The target is the hypervirulence associated protein TUDOR domain-containing protein from Pseudomonadota.

Target sequence: MPLQSFKIGDIVSWNSEAGHVSGRIRAIHFTPFLVNGYQHHATLTEPQYEIESLKTAHIAFHKGSALTIGE

Starting minibinder: MSERERRRLMIRYIRQALDLLNEIPRAAGDRREVDRIVRRAERVVRKLDSPFLERKLRRLRDVVRSPRYTEALFYDALDDLNDDLMDRYNARP

Modelled complex:
Amino acid sequence: MPLQSFKIGDIVSWNSEAGHVSGRIRAIHFTPFLVNGYQHHATLTEPQYEIESLKTAHIAFHKGSALTIGE
Amino acid sequence: MSERERRRLMIRYIRQALDLLNEIPRAAGDRREVDRIVRRAERVVRKLDSPFLERKLRRLRDVVRSPRYTEALFYDALDDLNDDLMDRYNARP
């Protein structure tokens, strides 16, 4: 059972190929969805968070297990 | 090879890997087919010369082959890899 959950507006951080990065959650996906034709598998118990990067403003998608609260 | 040509080639490899991973939902009930797709994706990801992405691909491969396989573990690993491939694809200048 996942204990991590986040809400819209939360600042979160994760490890990327370019290093440690942070962003603001802007949406939460609870069902599978497509981004530019590529599948993201979200479920009710394992949602995917849509995150706007603080530095680049690009949009990333991650499950809660990849995220930590705060910068 | 110029830096511009190398960048275009890496983007092509990212797209190839993403396209392969996108085939997996259609094969979801056939673990052997999933393994074959993952092996093809592994060969493509190696061309990116990224230890970060290769580690995530290895995690996915290990889940597919594990006697403790579950769909939940598989999609966690798959989405983790897919998310970082998309980040690299979207991080173009």

Every structure and binding effect described here is a computer prediction, not a measurement.

## Position 18

What does phenylalanine in place of the binder's Leu18 do? Predicted binding is reduced. Leucine, in helix 1, rests against the target's Tyr38, while the bulkier ring finds no lasting partner. The binder's Asp19 also loses its hydrogen bond to that tyrosine. The starting design remains the template, the best so far.

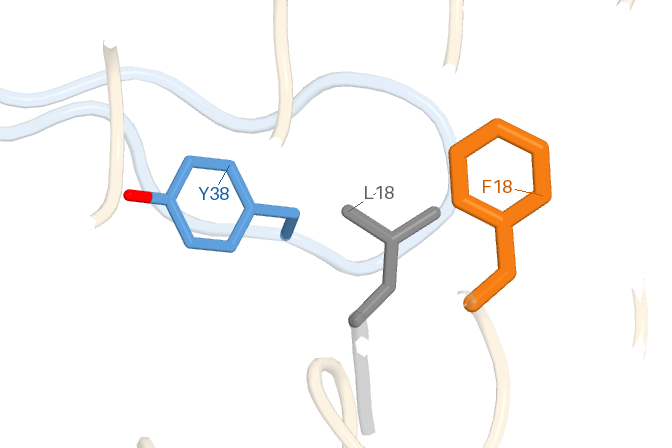
Phenylalanine (orange) in place of Leu18 (gray), with the target's Tyr38 (blue). Here and below, any dashes link polar atoms that lie close in one sampled model; the discussion ignores those that don't recur across predictions.

## Positions 53 and 83

How does the binder fare with serine in place of Leu53 and leucine in place of Asp83? Predicted affinity is about the same. In helix 3, serine scarcely reaches the target's Glu17, which Leu53 lies against. In helix 4, Leu83 gives up a hydrogen bond to the target's His40 but stays against Phe61 and His62 and adds Gln48. New contacts farther along the helix may offset the losses.

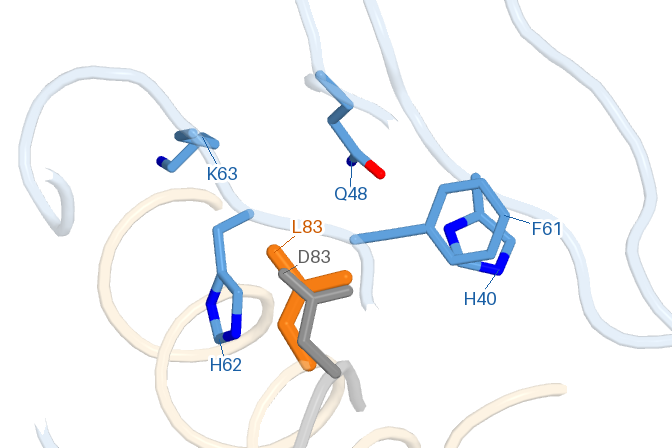
Leucine in place of Asp83, with the target's His40, Gln48, Phe61 and His62.

## Position 50

What follows from asparagine in place of Ser50, in a binder loop? The edit is expected to hurt. Serine hydrogen-bonds to the target's Glu17. The longer amide may suit that bond less well, but this candidate cannot be placed reliably on the target.

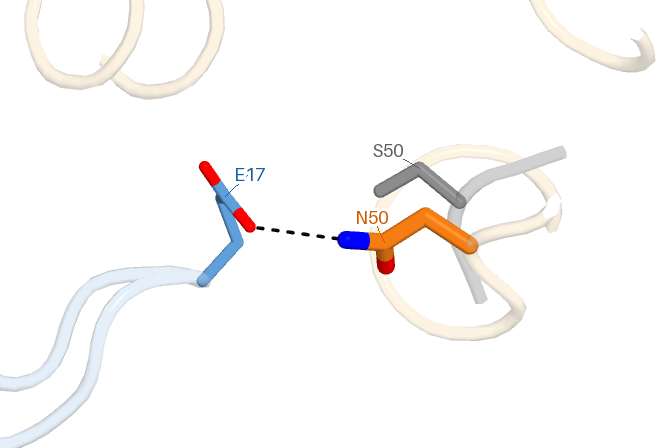
Asparagine in place of Ser50, with the target's Glu17.

## Position 52

And glutamine in place of Phe52, in helix 3? Predicted affinity is lower. The ring lies along the target's Asn15, Ser16 and Glu17. A flexible chain may cover that stretch poorly, though its modelled position is too uncertain to tell.

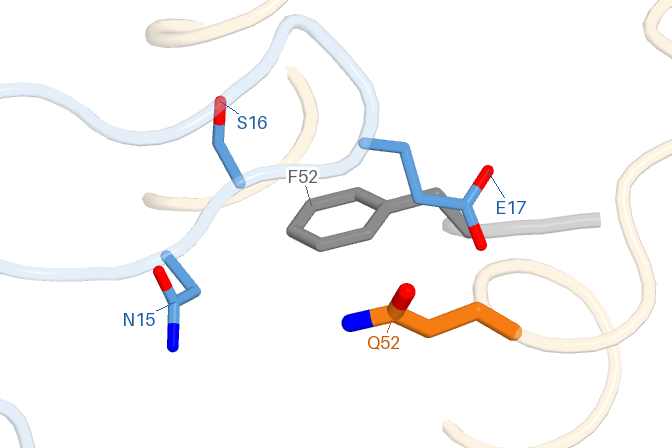
Glutamine in place of Phe52, with the target's Asn15, Ser16 and Glu17.

## Position 53

What does serine in place of Leu53 do alone? Predicted binding is essentially unchanged. Contact with the target's Glu17 again fades, and its Tyr38 trades some helix 1 partners for others in helix 4. Leucine's bulk seems dispensable, but the template keeps it.

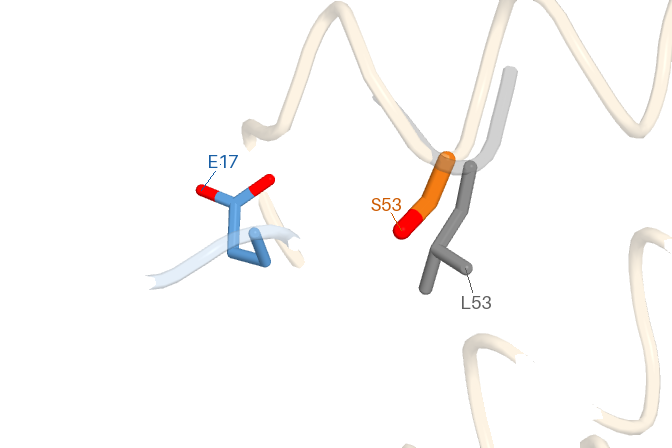
Serine in place of Leu53, with the target's Glu17.

## Position 83

How about threonine in place of Asp83? This edit is computed to be roughly neutral. A hydrogen bond to the target's His40 gives way to one with the backbone of its Phe61, plausibly an even exchange.

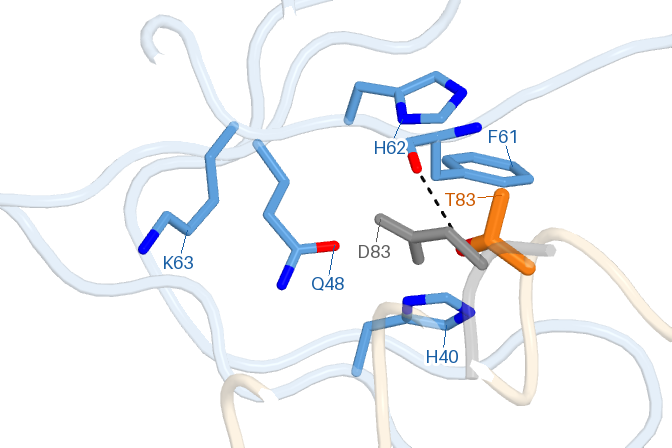
Threonine in place of Asp83, with the target's His40, Phe61 and His62.

## Positions 52 and 79

What comes of serine in place of Phe52 and glutamate in place of Asp79? Together they are predicted to diminish binding sharply. In helix 4, Asp79 hydrogen-bonds to the target's His41 backbone and forms a salt bridge with its Lys63. Glutamate keeps the charge but may overreach, while serine removes the ring at 52. No reliable complex emerges, and the two effects cannot be separated.

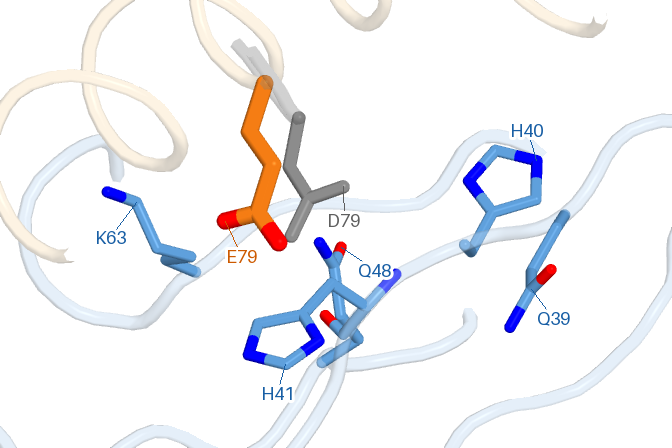
Glutamate in place of Asp79, with the target's His40, His41 and Lys63.

## Positions 83 and 93

What happens with asparagine in place of Asp83 and glutamine in place of Pro93? Predicted affinity is much higher, and this candidate becomes the template. Asn83 keeps the hydrogen bond to the target's His40 and adds one to its Phe61 backbone, as suits an amide that can both donate and accept. The binder's Asn90 also gains a bond to the target's Ile59 backbone. Neither residue at the terminal position 93 makes a lasting contact, but without testing each edit alone, the gain belongs to the pair.

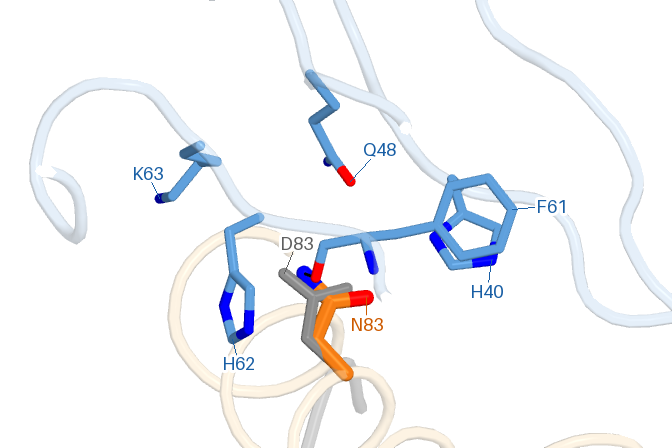
Asparagine in place of Asp83, with the target's His40, Phe61 and His62.

## Position 21

Does tyrosine in place of Leu21, in helix 1, make a difference? It is computed to be unfavorable. Leucine only grazes the target's Tyr38, and tyrosine has no lasting partner, so the contacts explain little.

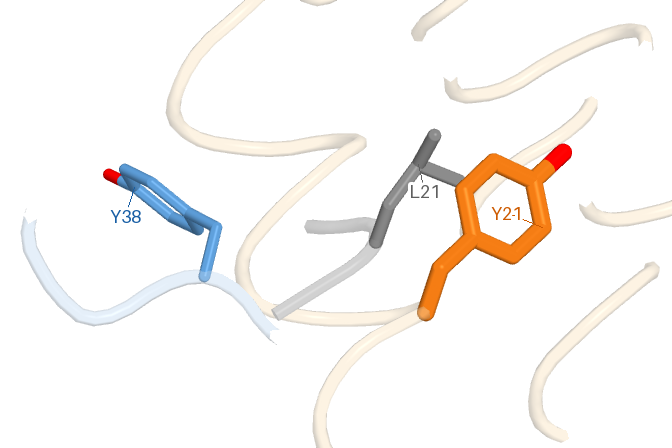
Tyrosine in place of Leu21, with the target's Tyr38.

## Position 78

What should we expect from proline in place of Leu78, in helix 4? Predicted binding is reduced. Leucine's contact with the target's Tyr38 disappears. Proline also lacks the backbone hydrogen that holds a helix together, so it may distort this one.

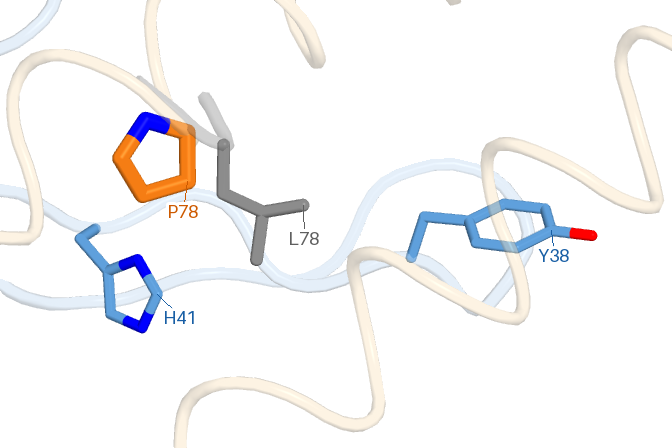
Proline in place of Leu78, with the target's Tyr38 and His41.

## Position 52 again

Where does histidine in place of Phe52 leave us? Predicted affinity holds about level. Histidine stays against the target's Glu17, though it lets go of Ser16. Set beside the glutamine result, this suggests that a flat ring matters more here than a purely nonpolar surface. The template keeps phenylalanine.

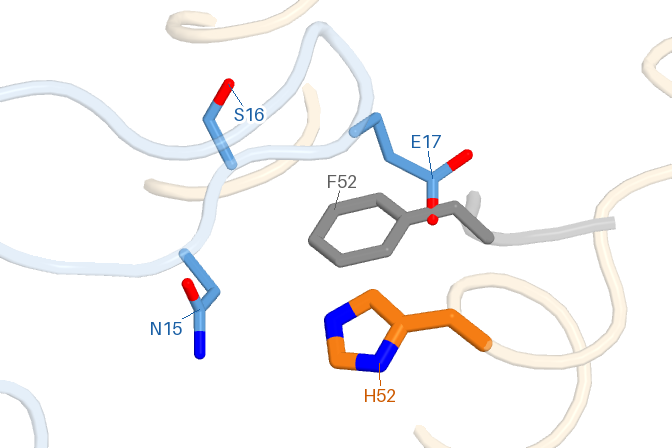
Histidine in place of Phe52, with the target's Asn15, Ser16 and Glu17.

## Position 91

What about leucine in place of Ala91, late in helix 4? It is expected to make little difference. Alanine touches the target's His58, whereas leucine meets its Thr56. The binder's Asp87 and Asn90 also switch hydrogen-bond partners, apparently with no net gain, and alanine stays.

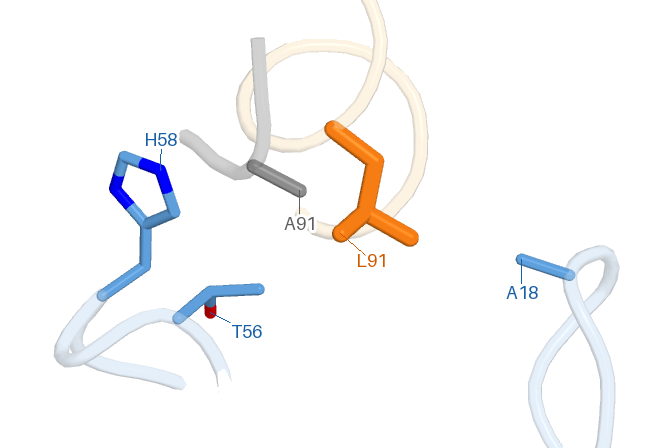
Leucine in place of Ala91, with the target's Thr56 and His58.

## Position 84

How does asparagine in place of Asp84, also in helix 4, compare? Predicted binding is improved, and the template takes the edit. Either residue only brushes the target, so direct contact is an unlikely cause. Elsewhere, the binder's Asn82 gains a hydrogen bond to the target's His40, and the binder's Tyr89 and Asn90 engage the target's Asn36. Removing a charge may let the helix settle more snugly.

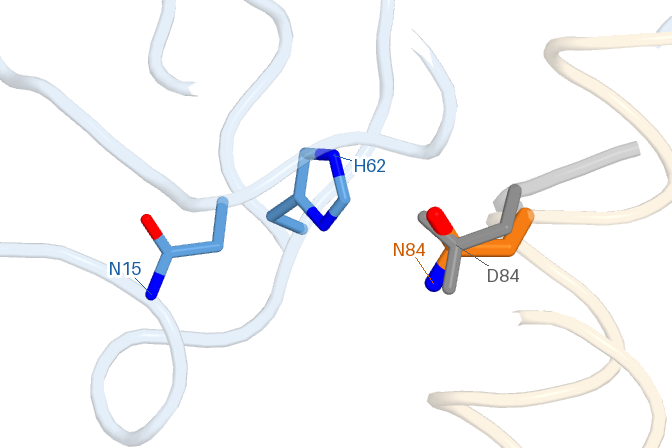
Asparagine in place of Asp84, with the target's Asn15 and His62.

## Positions 19 and 86

What if a candidate has tyrosine in place of Asp19 and alanine in place of Met86? Predicted affinity is lower. Asp19, in helix 1, hydrogen-bonds to the target's Tyr38, and Met86, in helix 4, lies across the target's Val35, Tyr38 and His40. Neither replacement holds a contact, the binder shifts, and its Asp79 loses the salt bridge. Either edit could be responsible.

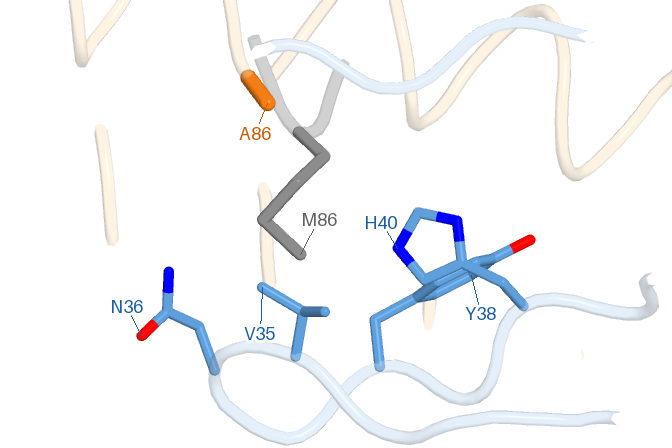
Alanine in place of Met86, with the target's Val35, Tyr38 and His40.

## Position 79

And leucine in place of Asp79? This is computed to be strongly unfavorable. Leucine still touches the target's His41 and Lys63, but its side chain can form neither the hydrogen bond nor the salt bridge. Filling the space seems a poor substitute for those polar links.

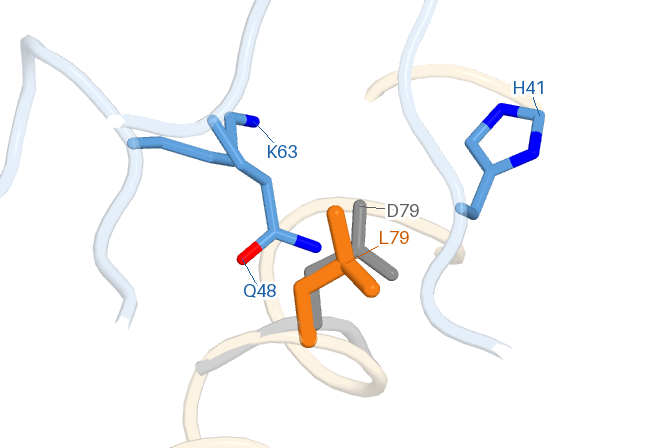
Leucine in place of Asp79, with the target's His41, Gln48 and Lys63.

## Position 25

What is the effect of aspartate in place of Pro25, in helix 1? It is predicted to boost binding, and joins the template. Proline has no lasting partner, while aspartate hydrogen-bonds to the target's His41. The binder shifts, losing several other helix 1 contacts as its Asp76 gains a salt bridge to the target's Lys63. The new links plausibly outweigh the old.

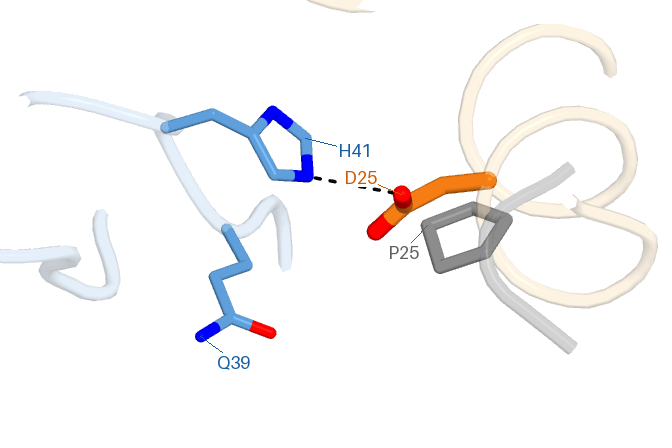
Aspartate in place of Pro25, the old binder overlaid on the new pose, with the target's Gln39 and His41.

## Position 88

What does alanine in place of Arg88, in helix 4, bring? The edit is expected to help, and it is kept. Alanine gives up arginine's salt bridge to the target's Glu17 but still touches that residue. The binder's Arg92 takes over the bridge, while its Ser50 loses its hydrogen bond. The binder's Asp87 and Gln93 now meet the target's Ser16 and His58, respectively, so the smaller side chain may allow a closer fit.

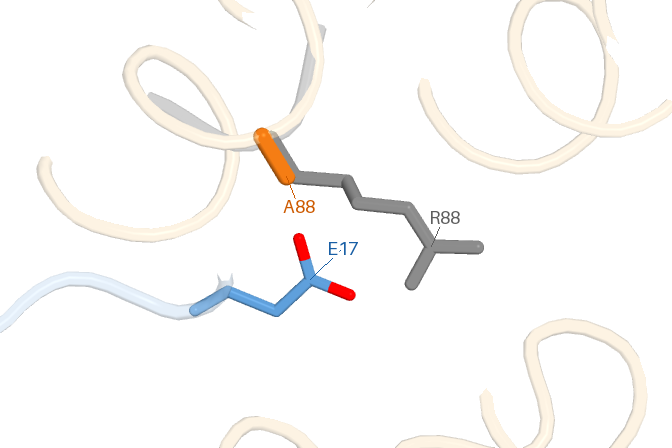
Alanine in place of Arg88, with the target's Glu17.

## What the predictions favor

The best candidate carries Asp25, Asn83, Asn84, Ala88 and Gln93. Its predicted affinity is far higher than the starting design's, and its interface is modelled with confidence.

Final minibinder: MSERERRRLMIRYIRQALDLLNEIDRAAGDRREVDRIVRRAERVVRKLDSPFLERKLRRLRDVVRSPRYTEALFYDALDDLNNNLMDAYNARQ

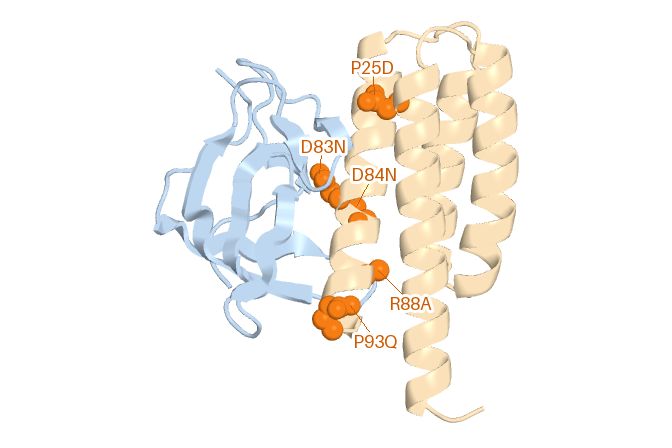
The final complex, with the target pale blue, the binder pale orange and the changed side chains as orange spheres.

Helix 4 carries most of the interface. The predictions favor aspartate at binder positions 79 and 25, both bonded to the target's His41. Position 83 tolerates several side chains, with asparagine in the best candidate linking the target's His40 and Phe61. They also favor a neutral amide at 84, leucine at 78 against the target's Tyr38, and, beside its Glu17, a flat ring at 52 and a small residue at 88, with the binder's Arg92 supplying the charge.

They argue against leucine at 79, proline at 78, large aromatics at 18 or 21, asparagine at 50 and losing the ring at 52. Glutamate at 79, tyrosine at 19 and alanine at 86 also call for caution, though each appears only alongside another edit.